# Editing a minibinder against a Flavobacterium phosphopantetheinyl transferase

The target was a 4-phosphopantetheinyl transferase family protein from Flavobacterium sp., or possibly one domain of it. Its site spanned helices, strands and loops, with aromatic side chains and many lysines and arginines.

Target sequence: MIGNDIVDLNIAKTQSNWKRRGYLDKIFTENEQSLIFESENPETKVWNLWSRKEAAYKIFNRSTKIRVFNPKKFDCFDVSIQENKTIGKVILEDKIYFTKTIVNADYINSAAITDENQKYSNEIFNIELYNSFLKKKKIVKDQFGIPYIFDEKTLETKIISIAHHGSFCSYMSVM

Starting binder, 79 residues: MSEKMSEEEIWSLYYSNSSLQFLFAAFLALVDDDEDDEEDEEVFKEFAKLFQKYFSSGMSVDEVVDALFEEFEELEENQ

All structures and binding outcomes here were computed, not measured. Edits always name binder residues.

## 1. W11V + A29Q + F44K

Binder W11, in helix 1, lay against target R67, and A29, in helix 2, against target K26; F44 had no steady partner. With these edits, the target was predicted to be held more weakly, so the starting design stayed. The mutant could not be placed reliably, leaving no contacts to explain why.

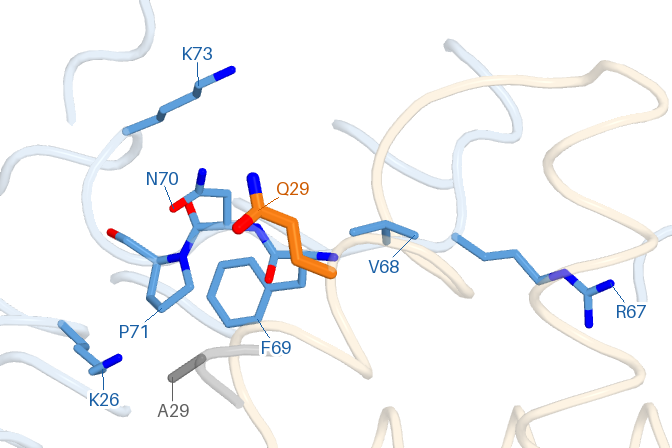
A29Q overlaid on the earlier pose near target K26, with the old side chain gray, the new one orange and target residues blue. Only one of the repeated predictions is pictured each time, with dashes for its possible hydrogen bonds; only those that persist from model to model count as bonds in the text.

## 2. F22M + F24L + A26D

In helix 2, binder F22 sat among target S16, I27, W47 and W50, F24 grazed target F69, and A26 met target Y23. These edits were predicted to improve binding greatly, and the mutant became the best design so far.

M22 settled against target V7, A12, W47 and H165. D26 made a salt bridge to target R20 and hydrogen bonds to target S16 and the N17 backbone, while L24 had no steady partner. A flexible hydrophobic chain and an acid beside a basic loop may both have helped, but their shares could not be separated.

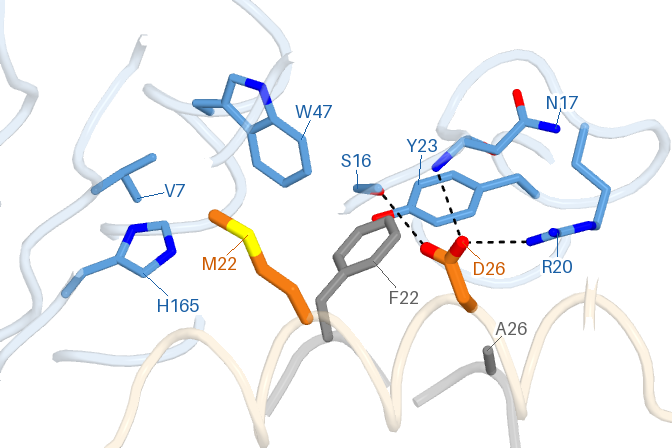
F22M and A26D with target V7, S16, R20, W47 and H165.

## 3. N17R + F69M + F72L

Binder loop residue N17 touched target H164; in helix 4, F69 covered target Q15 and S16, and F72 brushed target R20. So here was the deal: predicted binding was worse, and the edits were dropped. R17 gained a hydrogen bond to target H164, but M69 and binder S19 both lost their contacts with target Q15, which may have cost more.

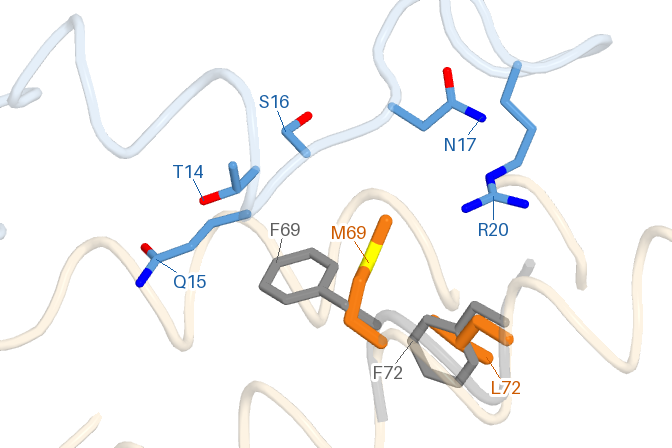
F69M and F72L beside target Q15, S16 and R20.

## 4. N17D + M22I + D40I

Binder N17 touched target H164, M22 lay between target V7 and W47, and D40, in helix 3, met target V68. Had these edits been adopted, the predicted hold would have been about equally tight. D17 kept its partner, I22 shifted to target Q15 and S16 while retaining W47, and I40 met target N70. Position 22 apparently accepted more than one aliphatic shape.

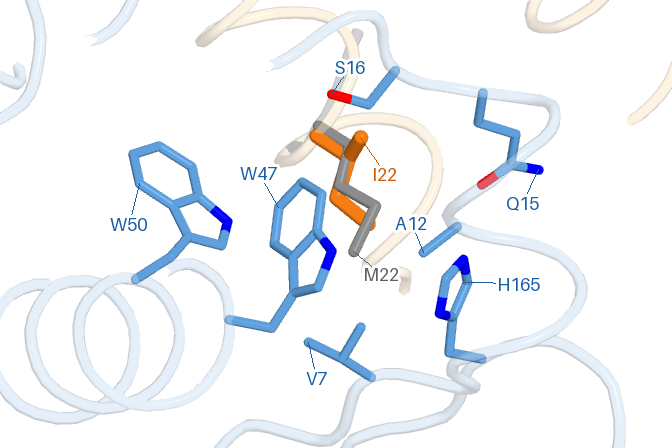
M22I among target V7, Q15, S16 and W47.

## 5. A25S + A29G + E76L

Binder A25 rested on target Y23 and W50, A29 on target Y23, and E76 paired with target R20. The edits made no real difference to predicted binding and were not kept. S25 made only glancing contacts, G29 none steadily, and L76 touched target R20 without a salt bridge. New hydrogen bonds from helix 1 may have compensated.

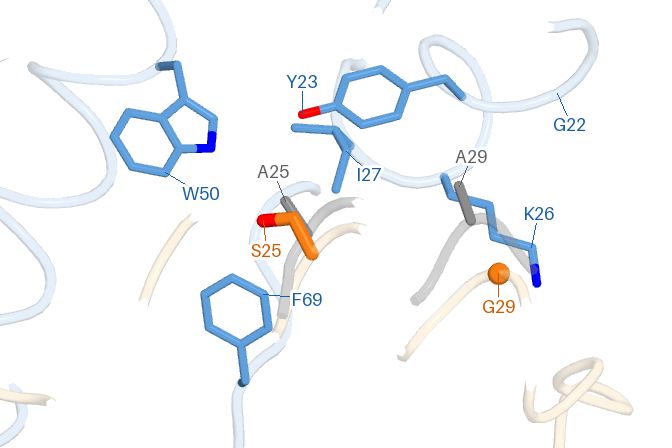
A25S and A29G near target Y23, K26 and W50.

## 6. S16E + S18T

Binder S16, ending helix 1, hydrogen-bonded to the target I162 backbone; S18, starting helix 2, bonded to target D5 and the I6 backbone. Both made main-chain bonds with target H164. The verdict was better predicted binding, and both edits were carried forward.

E16 formed a salt bridge with target K141 and lay along I162, a pairing that plausibly suited a long acid. T18 kept serine's bonds and added one to the target H164 backbone. Either edit could have contributed.

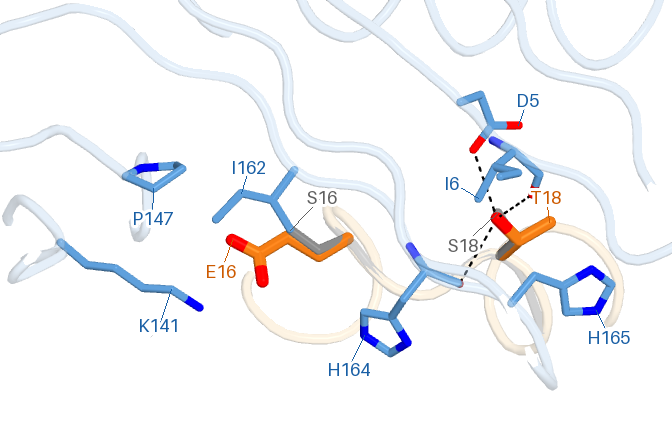
S16E and S18T with target D5, K141, I162 and H164.

## 7. E8D + N17Q + D32H

Binder E8 and D32 formed salt bridges with target R67 and K26 respectively, and N17 touched target H164. With these edits the target was expected to be held about as tightly, so they were left out. D8 and Q17 kept their partners, and H32 traded the salt bridge for a hydrogen bond, likely preserving enough of the old chemistry.

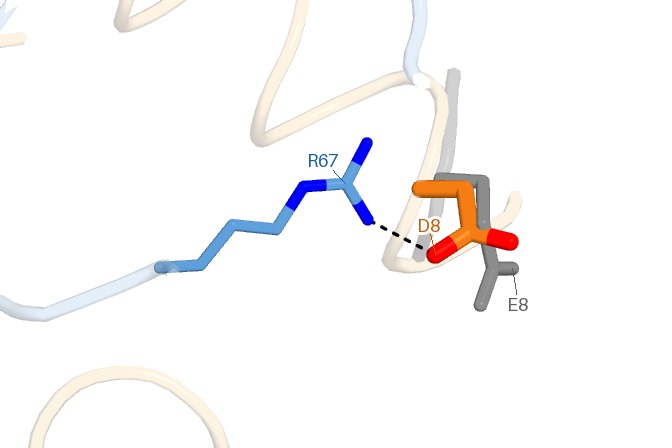
E8D beside target R67.

## 8. L24V + E73D

Binder L24 by now touched target F69, while E73, in helix 4, engaged target N17 and R20. Shortening both left computed binding much the same, and neither edit stayed. V24 lost its partner and D73 kept only the salt bridge to target R20, suggesting that the lost contacts mattered little.

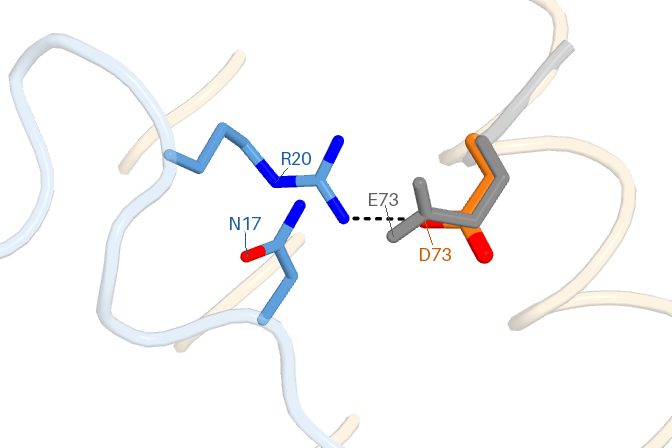
E73D with target N17 and R20.

## 9. T18N + D26T

Binder T18 bonded to target D5, I6 and H164, and D26 to target S16, N17 and R20. The upshot was about the same predicted binding, so the best design so far stood. N18 kept most bonds and added one to target W50, whereas T26 only skimmed target Q15 and Y23. Either D26's network was dispensable or gains elsewhere masked its loss.

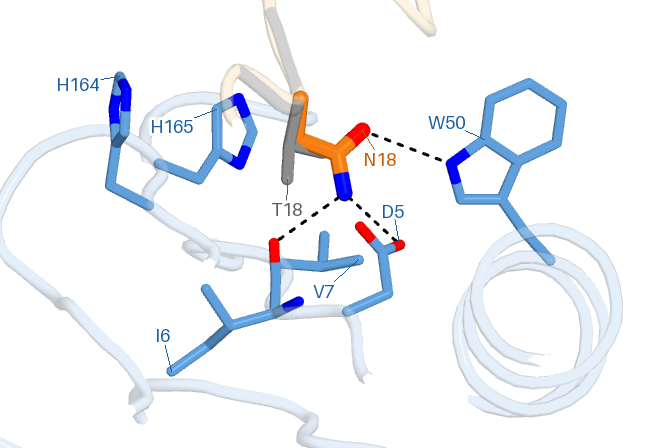
T18N among target D5, I6, W50 and H164.

## 10. D40I + D66Q

Binder D40 lay along target V68, F69 and N70, hydrogen-bonding to the last; D66, in helix 4, had no steady partner. With both acids replaced, the target was predicted to be held more tightly, and this became the best design so far.

I40 rested against target V68 and N70, and Q66 grazed target T14. Isoleucine may have been cheaper to bury than aspartate, but D40I had also appeared in mutant 4 without a net gain, so it could not take sole credit.

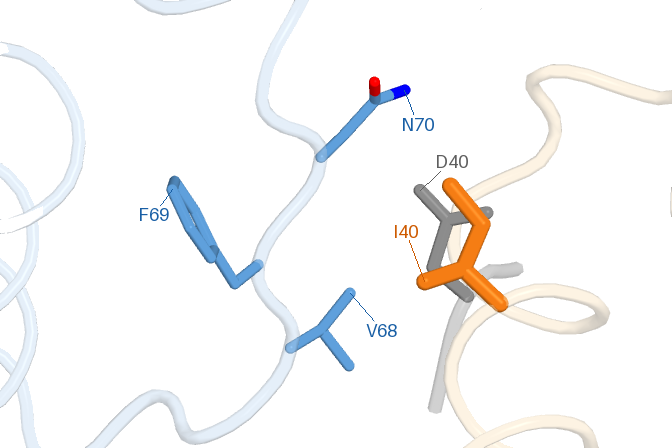
D40I against target V68, F69 and N70.

## 11. E16D + A29R

Binder E16 spanned target K141 and I162, and A29 touched target R20 and Y23. Here the story was worse predicted binding, and the mutant was set aside. D16 kept the salt bridge but lost target I162. R29 added target G22, while binder A25 lost target Y23 and D26 lost target S16. The shorter acid, crowding by arginine, or both may have been responsible.

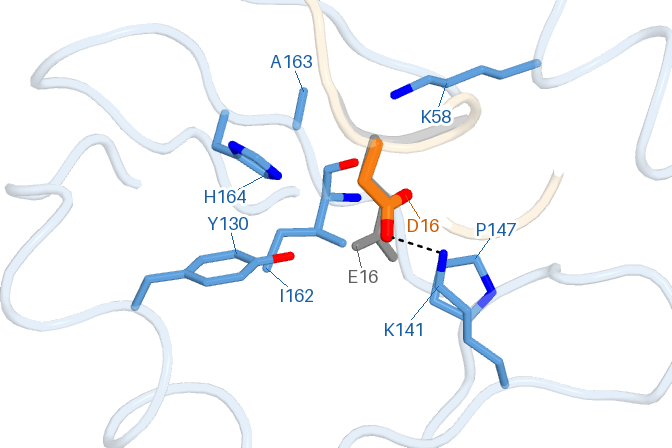
E16D near target K141, I162 and H164.

## 12. E7K + E16M

Binder E7 only brushed target R67, while E16 paired with target K141. These edits were predicted to impair binding and were discarded. M16 retained target I162 and the main-chain bond to H164 but lost the salt bridge, and K7 found no steady partner. Removing two acids near basic target residues was a plausible cause.

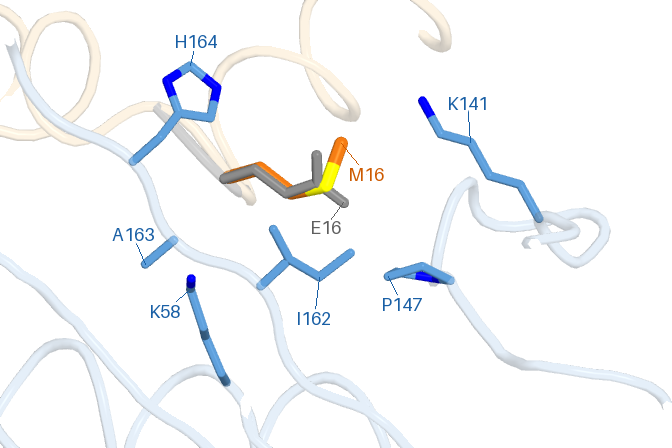
E16M near target K141, I162 and H164.

## 13. Y15V + D32N + E41S

Binder Y15 leaned on target K58 and N61, the D32 backbone bonded to target K26, and E41 touched target V68. Had the edits been kept, the modelled grip would have been about the same. V15 retained only its backbone bond to target K58 and S41 scarcely reached its partner, but N32 engaged target K26 more fully, perhaps offsetting those losses.

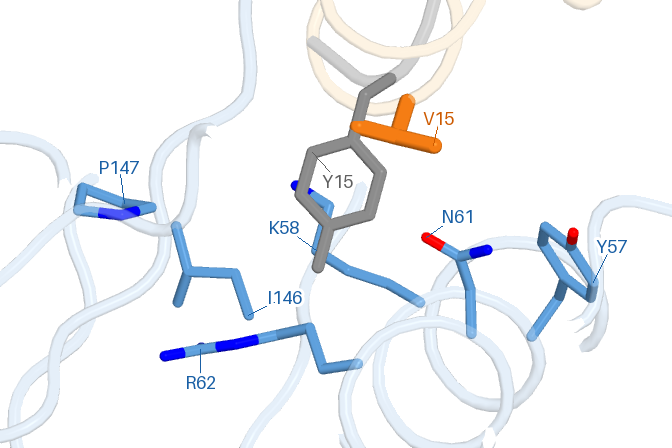
Y15V beside target K58 and N61.

## 14. T18S + L23A + E73D

Binder T18 bonded to target D5, I6 and H164, L23 grazed target Q15, and E73 paired with target R20. The edits were expected to make little difference to binding and were not retained. S18 kept most of threonine's bonds, D73 kept the salt bridge, and A23 had no steady contact. This hinted, without proof, that S16E had mattered more than S18T in mutant 6.

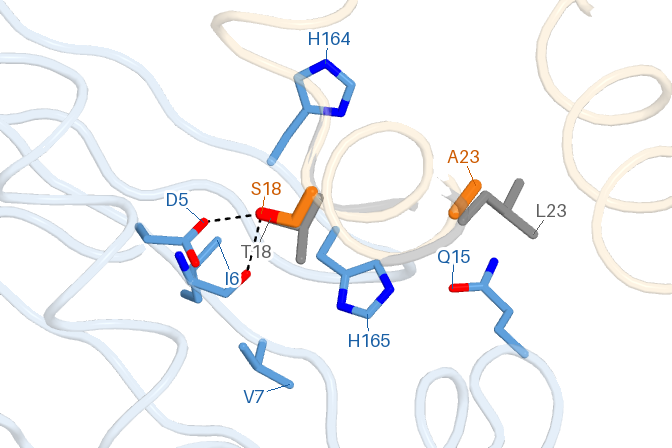
T18S and L23A with target D5, I6, Q15 and H164.

## 15. S12E + Y15R + Q21A

Binder S12 hydrogen-bonded to target K141, Y15 lay on target K58 and N61, and Q21 met target E54. So here was the deal: this mutant was predicted to bind better, and its edits were kept.

E12 touched target G145. R15 held on to target K58, reached I146 and hydrogen-bonded to N61, despite the like charge of nearby R62. A21 only brushed target W50 and E54, and binder Y14 now lay against the latter. The predicted gain may have come from this joint repacking.

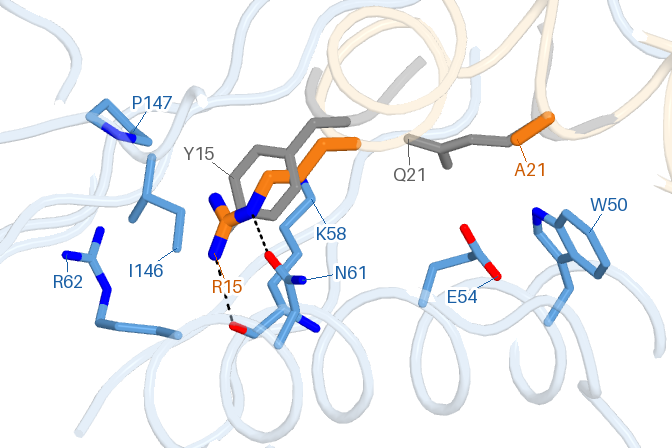
Y15R and Q21A with target E54, K58, N61, R62 and I146.

## The final design

Mutant 15 was the best overall, with far better predicted binding than the start and a confidently modelled interface. It carried S12E + Y15R + S16E + S18T + Q21A + F22M + F24L + A26D + D40I + D66Q.

Final sequence: MSEKMSEEEIWELYRENTSLAMLLADFLALVDDDEDDEEIEEVFKEFAKLFQKYFSSGMSVDEVVQALFEEFEELEENQ

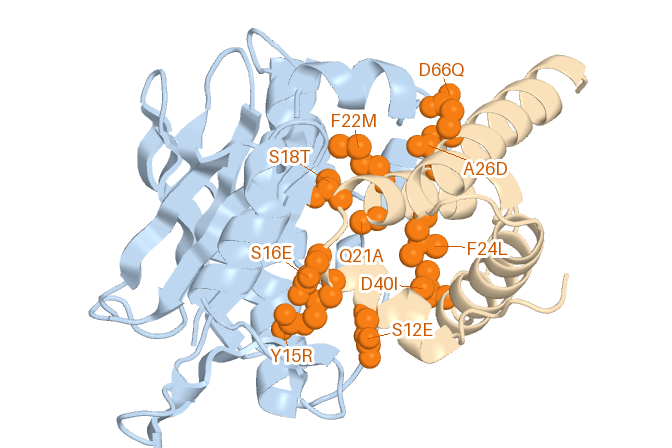
The final complex, with the target pale blue, the binder pale orange and side chains changed from the start as orange spheres.

## What this target wants

The predictions favored an anchor at binder positions 16 and 18, both bonded through the main chain to target H164. Glutamate at 16 offered charge for target K141 and length for I162, while 18 accepted serine, threonine or asparagine beside target D5.

The favored designs also had an aliphatic residue at 22 against target W47, isoleucine at 40 by target N70, and arginine at 15 reaching target N61 and I146. Acids at binder 26, 73 and 76 surrounded target R20, though 26 and 76 each lost their charge in mutants that fared about the same.

The predictions argued against shortening or neutralizing binder E16, putting long side chains at 29, and stripping aromatics such as binder W11 and F69. Every mutant combined edits, so each single-position preference remained an inference.